The binder covers a surface built mainly from strands and loops, with a helix at one edge, where exposed hydrophobic side chains lie among charged ones. The target is a DUF1653 domain-containing protein from Candidatus Woesebacteria, possibly just one domain of it, and the binder is a nanobody. Every structure and outcome here is a computed prediction, and none comes from an experiment.

Target sequence: MDHSTKKLDQQIAQAIQKVDIGGVYYHYKNSEKFYVVESVGFLEATEEVCVVYRALYDKGIVWVRTLENFIEKIGDTSRFVKVS

Starting nanobody: EVQLVESGGGLVQAGGFLRLSCELRGSISSNGLDAWFRQAPGKEREFVAGMRDGTTFSEFVKGRFTISRDNAKSTVYLQMSSLKPEDTAIYFCARGGLRRRGGFVSTEWYWGRGTQVTVSS

In silico complex, binder last:
């Protein structure tokens, strides 16, 4: 597996074209619960790009999903829908 | 150089109202995100309300607290109404900035020192 900084930088650049850092989203199953994307990063073992996001409700738990999973289309909608 | 200064807290009777202010002194590379959190004695800090690009988010204290922003004054507000003793806490404002390092971009939170709100019965 190639850990070169150049390849990783390219993956991050592509990720921020697909997800908005600082953007606010809801999960398609519950449009009343909001999350903010705080950053993107890598799962070290696999070099998969992940989205780090925080709930804007309750205790503000931080969640992580792979980028591919976060942006996945579910029928006519996206798993996470951008509000702003 | 970057400082968030809360004001407007104090002692108020139940059923009353307060408006908290949070002035940004200095400059940040804003991502447009503003929020209020609170922490009661012996409890963890919890989210109260937020906004980004004119859209507000509030799950806690539905209908009683409203966040707003005055860009000309670099100030974010929390309008609190129908206050209850359980709203007693230190209220903290937070503002989101963009942090760029080595091609990576992330949200960096800037926090105020907090302002005490005490609601008596």
């Amino acid at each position: 597996m190639d850990h070169s900084t150049k390849k990783l930088d390219q993956q991050i650049a592509q990720a921020i074209q697909k997800v908005d850092i600082g953007g606010v989203y809801y999960h398609y199953k519950n449009s009343e619960k909001f999350y903010v994307v705080e950053s993107v990063g890598f799962l070290e073992a696999t070099e998969e790009v992940c989205v780090v996001y925080r709930a804007l409700y309750d205790k503000g738990i931080v969640w992580v999903r792979t980028l591919e999973n976060f942006i996945e289309k579910i029928g006519d909608t996206s798993r996470f829908v951008k509000v702003s | 150089e970057v400082q968030l200064v809360e004001s407007g807290g104090g002692l108020v009777q139940a059923g009353g109202f307060l408006r908290l202010s949070c002035e940004l002194r200095g400059s940040i590379s804003s991502n447009g995100l503003d929020a209020w959190f609170r922490q009661a004695p012996g409890k963890e800090r919890e989210f109260v309300a937020g906004m980004r690009d004119g859209t507000t988010f509030s799950e806690f204290v539905k209908g009683r607290f409203t966040i707003s922003r005055d860009n000309a004054k670099s100030t974010v507000y929390l309008q609190m109404s129908s206050l209850k003793p359980e709203d007693t806490a230190i209220y903290f404002c937070a503002r989101g900035g963009l942090r760029r390092r080595g091609g990576f971009v992330s949200t960096e939170w800037y926090w105020g020192r907090g302002t005490q709100v005490t609601v008596s019965s």

Residues are numbered sequentially along each chain, without an antibody numbering scheme. Mutations are always in the binder, and each candidate is compared with the parent sequence, the best design so far.

## Candidate 1

Problem: What do R52→K in CDR2 and V105→Y in CDR3 do to the starting design?

Solution: Predicted affinity holds about level, so the parent sequence stays. R52 forms a salt bridge with target D20 and hydrogen bonds to the backbone of target G22 and S84. Lysine keeps only the G22 bond of these, but packs on target V24 and avoids the like charge of target K82. Position 105 trades target I21 for I16. Gains and losses may cancel.

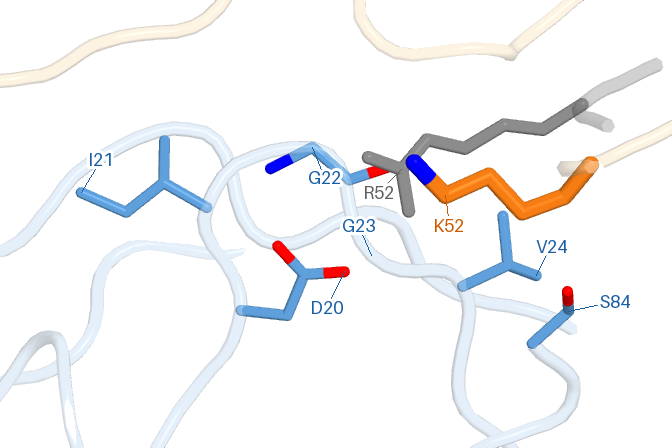
R52→K near target D20, G22 and S84, with the old side chain gray, the new one orange and target residues blue. These views use one predicted model apiece and draw its polar contacts as dashes; the text goes by what most predictions agree on, which may be fewer bonds.

## Candidate 2

Problem: How do R52→A and V105→Q fare?

Solution: The modelled interaction gets much weaker. No reliable pose emerges, so explanations are tentative: alanine cannot supply arginine's salt bridge to target D20, and glutamine puts a polar group where valine meets target I21.

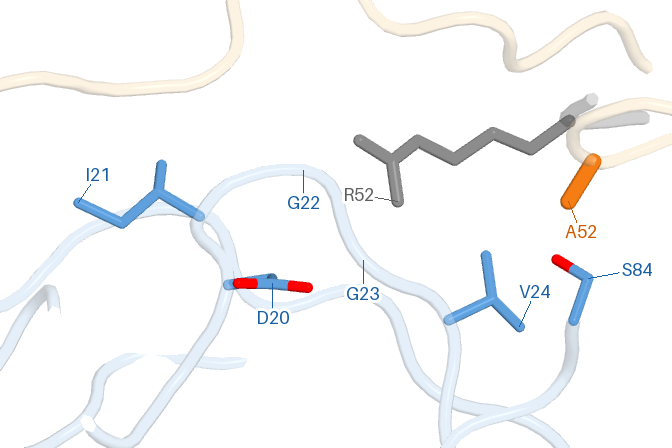
R52→A near target D20, G22 and S84.

## Candidate 3

Problem: What follows from L33→I in CDR1 with T107→G in CDR3?

Solution: This is a poorer predicted binder, and its placement is uncertain. In the parent sequence, L33 rests on target V36, while T107 packs on target E38 and pairs with its backbone. Isoleucine branches closer to the backbone and glycine adds flexibility, so either contact could suffer.

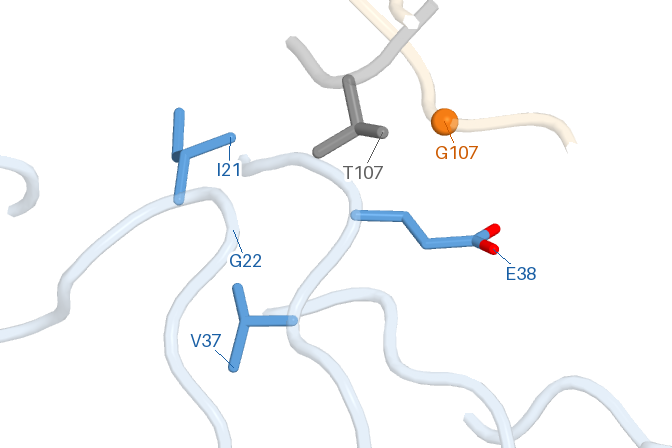
T107→G near target V37 and E38.

## Candidate 4

Problem: What about R52→M with V105→A?

Solution: Predicted affinity falls, with no dependable pose. Methionine is long but lacks a charge for target D20, and alanine offers target I21 less surface than valine. Either could contribute.

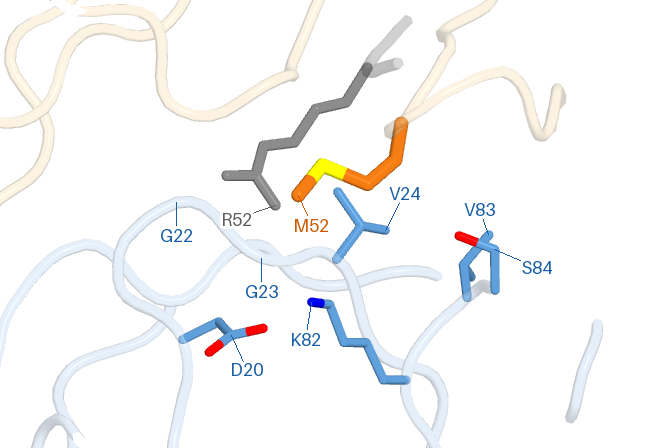
R52→M near target D20, G22 and K82.

## Candidate 5

Problem: What happens with E59→D in CDR2 and F104→D in CDR3?

Solution: The modelled interaction gets weaker, and the pose is unresolved. A shorter acid may miss the salt bridge E59 makes with target K33. F104 lies against target I12 and F42, hydrophobic neighbours that probably suit aspartate poorly.

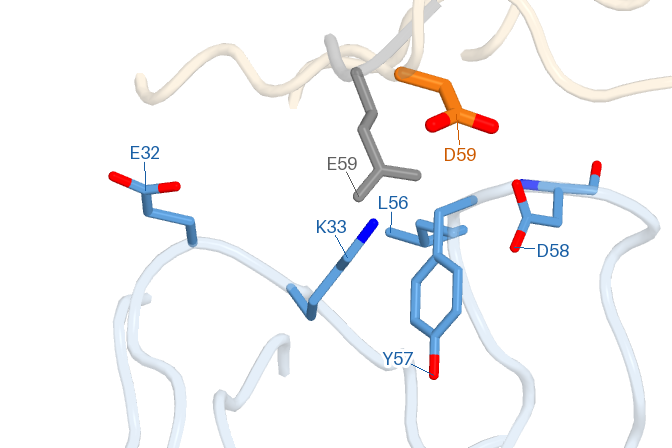
E59→D, laid onto the parent sequence's pose, near target K33, Y57 and D58.

## Candidate 6

Problem: How do F57→Y in CDR2 and S106→T in CDR3 compare with the parent sequence?

Solution: Predicted affinity is essentially unchanged, and neither is kept. F57 covers target V24, F34 and L56, whereas the more polar tyrosine only grazes F34. Binder T56 now packs on target F34, perhaps compensating, and T106 retains serine's contact with target S39.

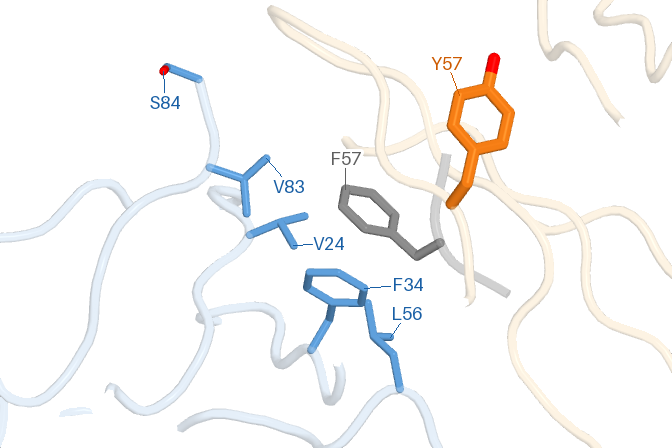
F57→Y near target V24, F34 and L56.

## Candidate 7

Problem: What do L33→G in CDR1 and L98→P in CDR3 bring?

Solution: The result is a far poorer predicted binder, without a trustworthy pose. Glycine removes the side chain that meets target V36. L98 only brushes target I21, so any harm from proline may come through the loop's shape.

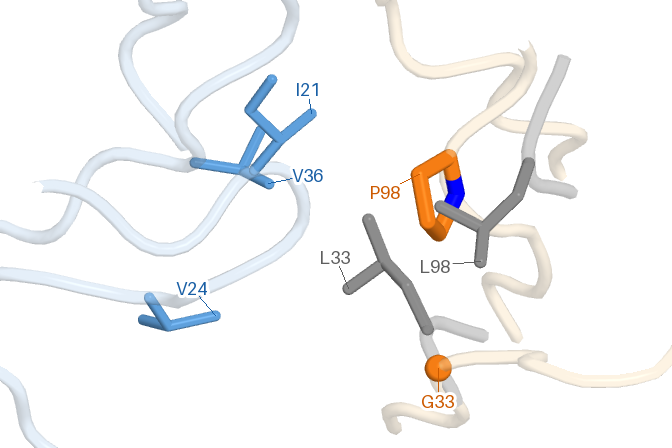
L33→G and L98→P near target I21, V24 and V36.

## Candidate 8

Problem: What is the effect of G96→L and L98→V, both in CDR3?

Solution: Predicted affinity rises sharply, and this becomes the parent sequence. G96 has no stable contact, but leucine reaches target V36, while V98 only skims target I21 and G22. Added hydrophobic packing plausibly outweighs the lost backbone pairing of binder T107 with target E38, though neither mutation is tested alone.

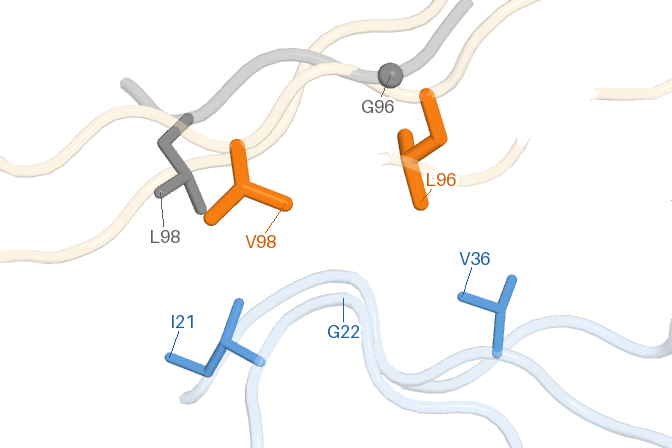
G96→L and L98→V near target I21, G22 and V36.

## Candidate 9

Problem: How does the new parent sequence take L33→F and R52→N?

Solution: The modelled interaction weakens greatly. F33 adds target L56 to leucine's contacts with target V24 and V36, but binder L96 moves off V36, possibly crowded out. The short, neutral N52 keeps the hydrogen bond to target G22 and loses those to target S84, along with the D20 salt bridge.

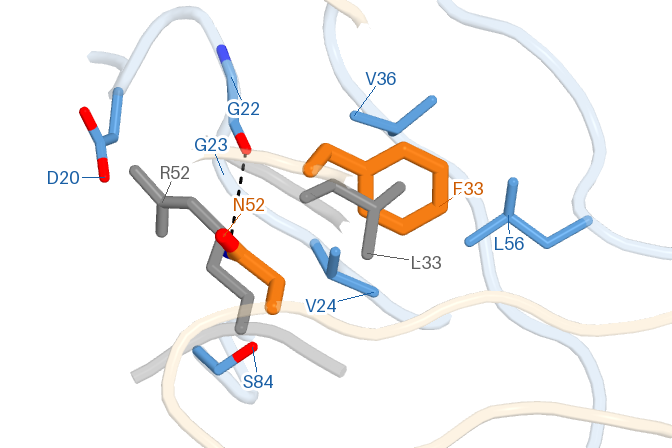
R52→N and L33→F near target D20, G22, V36 and L56.

## Candidate 10

Problem: What does R52→K do alongside G97→D in CDR3?

Solution: This is a better predicted binder, and both mutations carry forward. K52 packs on target V24 and S84, giving up the D20 salt bridge but escaping the nearby charge of target K82. D97 makes no lasting contact, just like glycine. Binder framework residue F47 gains packing on target Y57 and a backbone bond to target D58. The benefit may be indirect, and the contacts cannot assign it to either mutation.

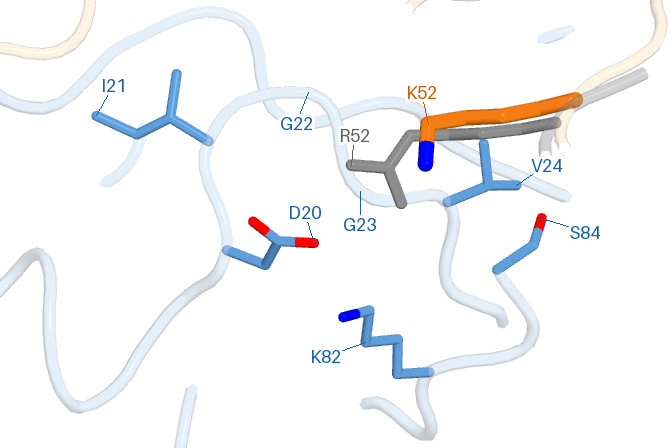
R52→K near target D20, V24, K82 and S84.

## Candidate 11

Problem: What comes of T55→I in CDR2 with T107→G?

Solution: The modelled interaction is about as strong as before, and the parent sequence stands. Either residue at 55 hardly reaches target V83 and S84. G107 bonds backbone to backbone with target E38, which needs no side chain. Glycine's tolerance here hints that L33→I is the difficulty in candidate 3, although the parent sequences differ.

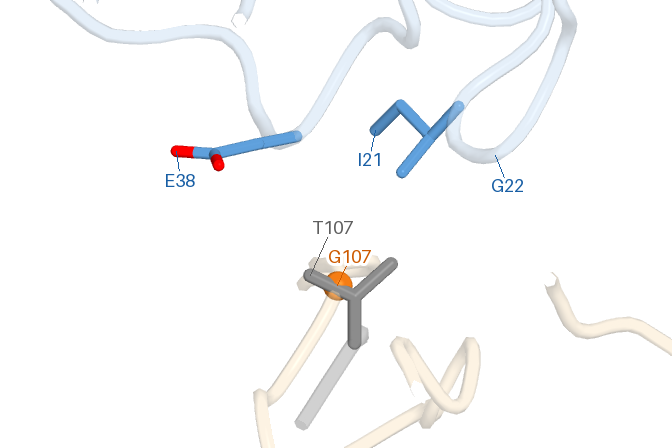
T107→G near target I21, G22 and E38.

## Candidate 12

Problem: How does F57→Y fare with R101→Y in CDR3?

Solution: Predicted affinity barely moves, so neither is adopted. Y57 gives up packing on target V24, F34, L56 and V83 for a light touch on F34, and position 101 stays out of steady contact. The pose shifts and binder K52 gains a salt bridge with target D20, which may offset the loss.

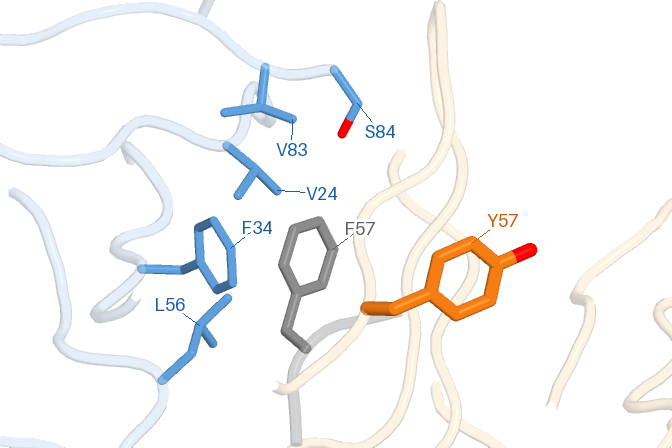
F57→Y near target V24, F34, L56 and V83.

## Candidate 13

Problem: What do the CDR3 mutations G103→D and T107→R do?

Solution: Predicted affinity falls. D103 packs on target A13 in the helix, and R107 keeps the bond to the backbone of target E38 while packing on it and on target I21. These added contacts do not explain the decline, though placing charges against nonpolar side chains may be costly.

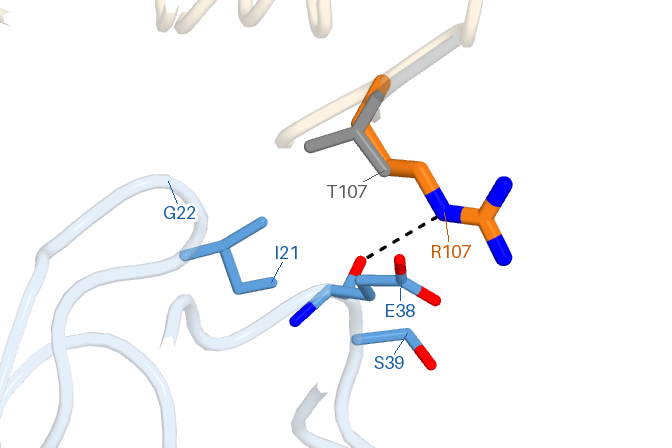
T107→R near target I21 and E38.

## Candidate 14

Problem: What follows from L96→D and V105→F in CDR3?

Solution: The candidate is a poorer predicted binder. F105 adds target I16 to valine's contact with I21. However, D96 abandons target V36 and sits near the like charge of target E38, a plausible cause. Binder R100 also loses its salt bridge with target D20.

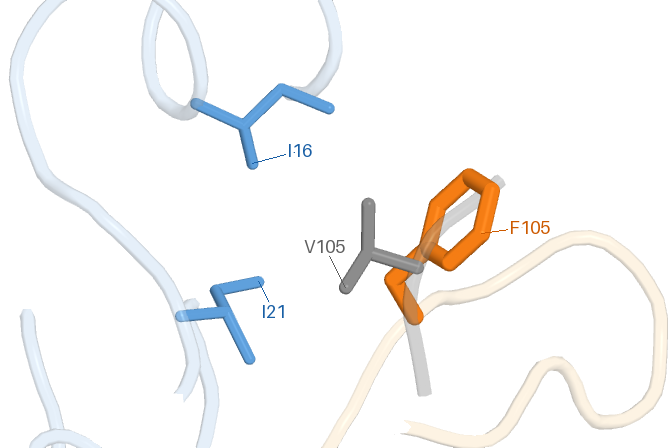
V105→F near target I16 and I21.

## Candidate 15

Problem: What happens with K52→I in CDR2 and R100→H in CDR3?

Solution: Predicted affinity drops steeply. I52 makes only glancing contact where lysine packs on target V24 and S84, and H100 loses arginine's salt bridge with target D20. Removing both positive charges probably leaves that acid without a partner.

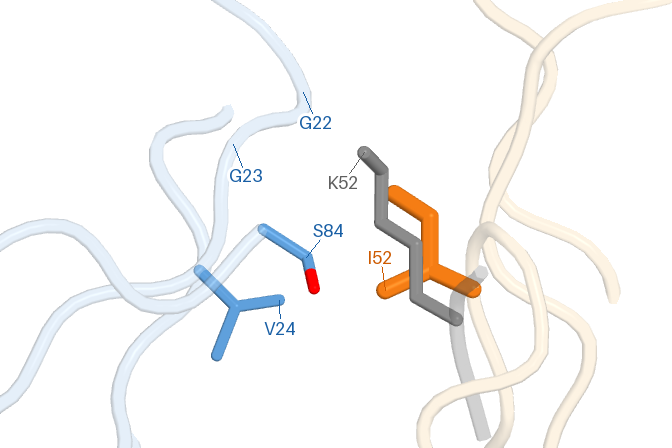
K52→I near target G22, V24 and S84.

## Candidate 16

Problem: How does F57→Y do when paired with G103→A?

Solution: It is neither a better nor a poorer predicted binder, and the parent sequence remains. Y57 again retreats to the edge of target F34, the pose shifts, and binder K52 pairs with target D20. A103 packs on target D9, where glycine only grazes target I16. The exchanges appear to balance.

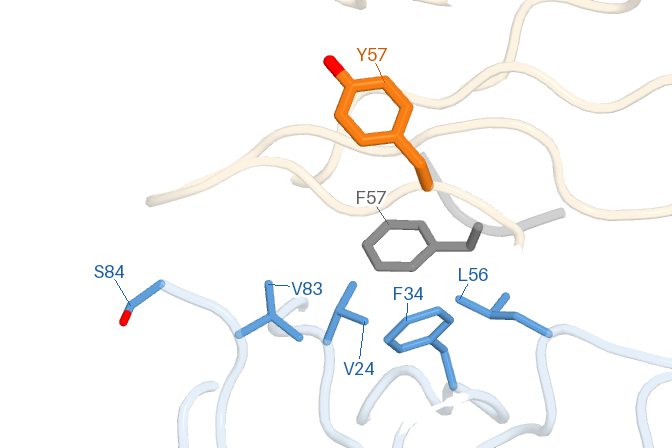
F57→Y near target V24, F34, L56 and V83.

## Candidate 17

Problem: What is the effect of T56→V in CDR2 and G103→L in CDR3?

Solution: The modelled interaction gets stronger, and both mutations join the parent sequence. T56 has no steady contact, whereas valine, similar in shape but nonpolar, nestles against target V24, F34, V83 and S84. L103 lies on the helix at target D9 and A13. The pose shifts, bringing binder F37 onto target L56 and binder K52 into a salt bridge with target D20. Hydrophobic packing at either mutated site could account for the gain.

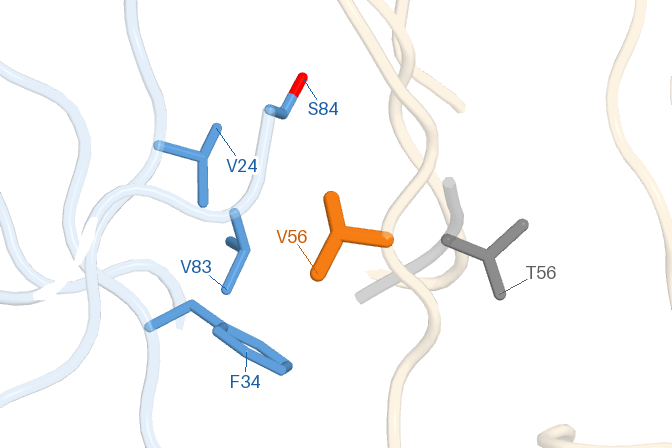
T56→V near target V24, F34, V83 and S84.

## Candidate 18

Problem: What do L33→I and S106→P do to this parent sequence?

Solution: Predicted affinity falls a long way. I33 still meets target V24 and V36, and neither residue at 106 holds a contact, so the mutated sites explain little. Elsewhere, binder F37 leaves target L56 and binder K52 loses its backbone bond to target S84. Altered branching or a stiffer CDR3 may disturb the fit.

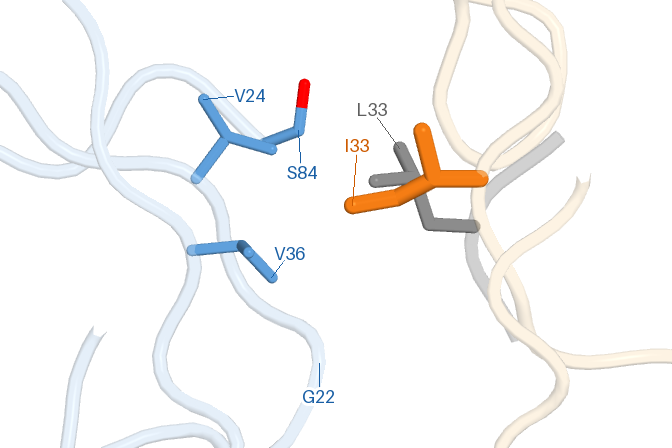
L33→I near target V24 and V36.

## Candidate 19

Problem: What about L33→M with S58→I in CDR2?

Solution: The modelled interaction gets weaker. M33 leaves target V24 and V36 for L56, and I58 loses serine's faint contact with target F34. The pose shifts, breaking the salt bridge between binder K52 and target D20. Leucine's shape may seat the binder better than flexible methionine does.

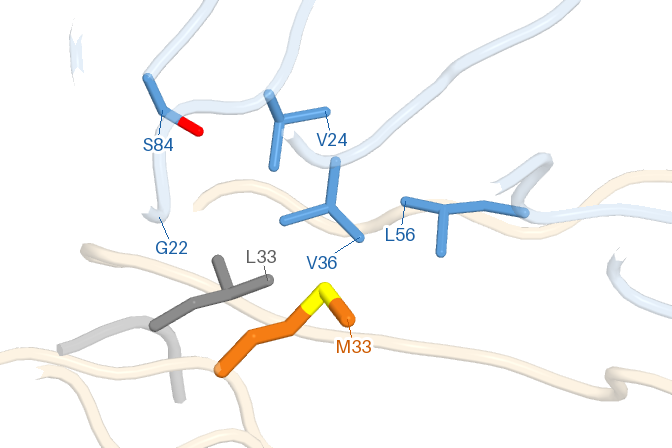
L33→M near target V24, V36 and L56.

## What the predictions favor

Candidate 17 is the best overall, a far better predicted binder than the start, with a confidently modelled interface. It carries R52→K, T56→V, G96→L, G97→D, L98→V and G103→L.

Final nanobody: EVQLVESGGGLVQAGGFLRLSCELRGSISSNGLDAWFRQAPGKEREFVAGMKDGTVFSEFVKGRFTISRDNAKSTVYLQMSSLKPEDTAIYFCARLDVRRRGLFVSTEWYWGRGTQVTVSS

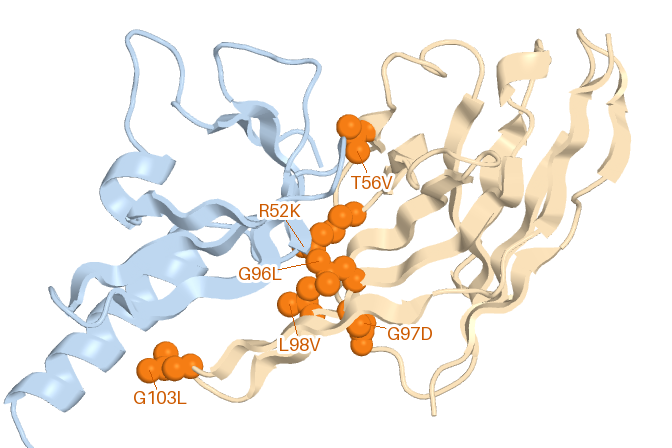
The final complex, with the target pale blue, the binder pale orange and side chains that differ from the start as orange spheres.

The predictions favor nonpolar side chains over the target's V24, F34, V36 and L56, supplied by binder L33, F37, F47 and V56. Binder V98 and V105 cover target I21, and L103 rests on the helix. Leucine at 96 arrives with the largest gain, although its contact with target V36 does not persist in the final model.

Around this packing, the predictions favor a long, positive side chain at binder position 52, near target D20. Binder D53 and E44 form salt bridges with target K82 and K59, while binder T107 and W109 hydrogen bond to target E38.

Since mutations come in pairs, the cautions are inferences. Every candidate that removes the charge at binder position 52 or replaces L33 is a poorer predicted binder. The same holds for those with proline at 98 or 106, or aspartate at 96, 103 or 104, so the predictions favor keeping CDR3 free of new prolines and its hydrophobic contact sites free of acids.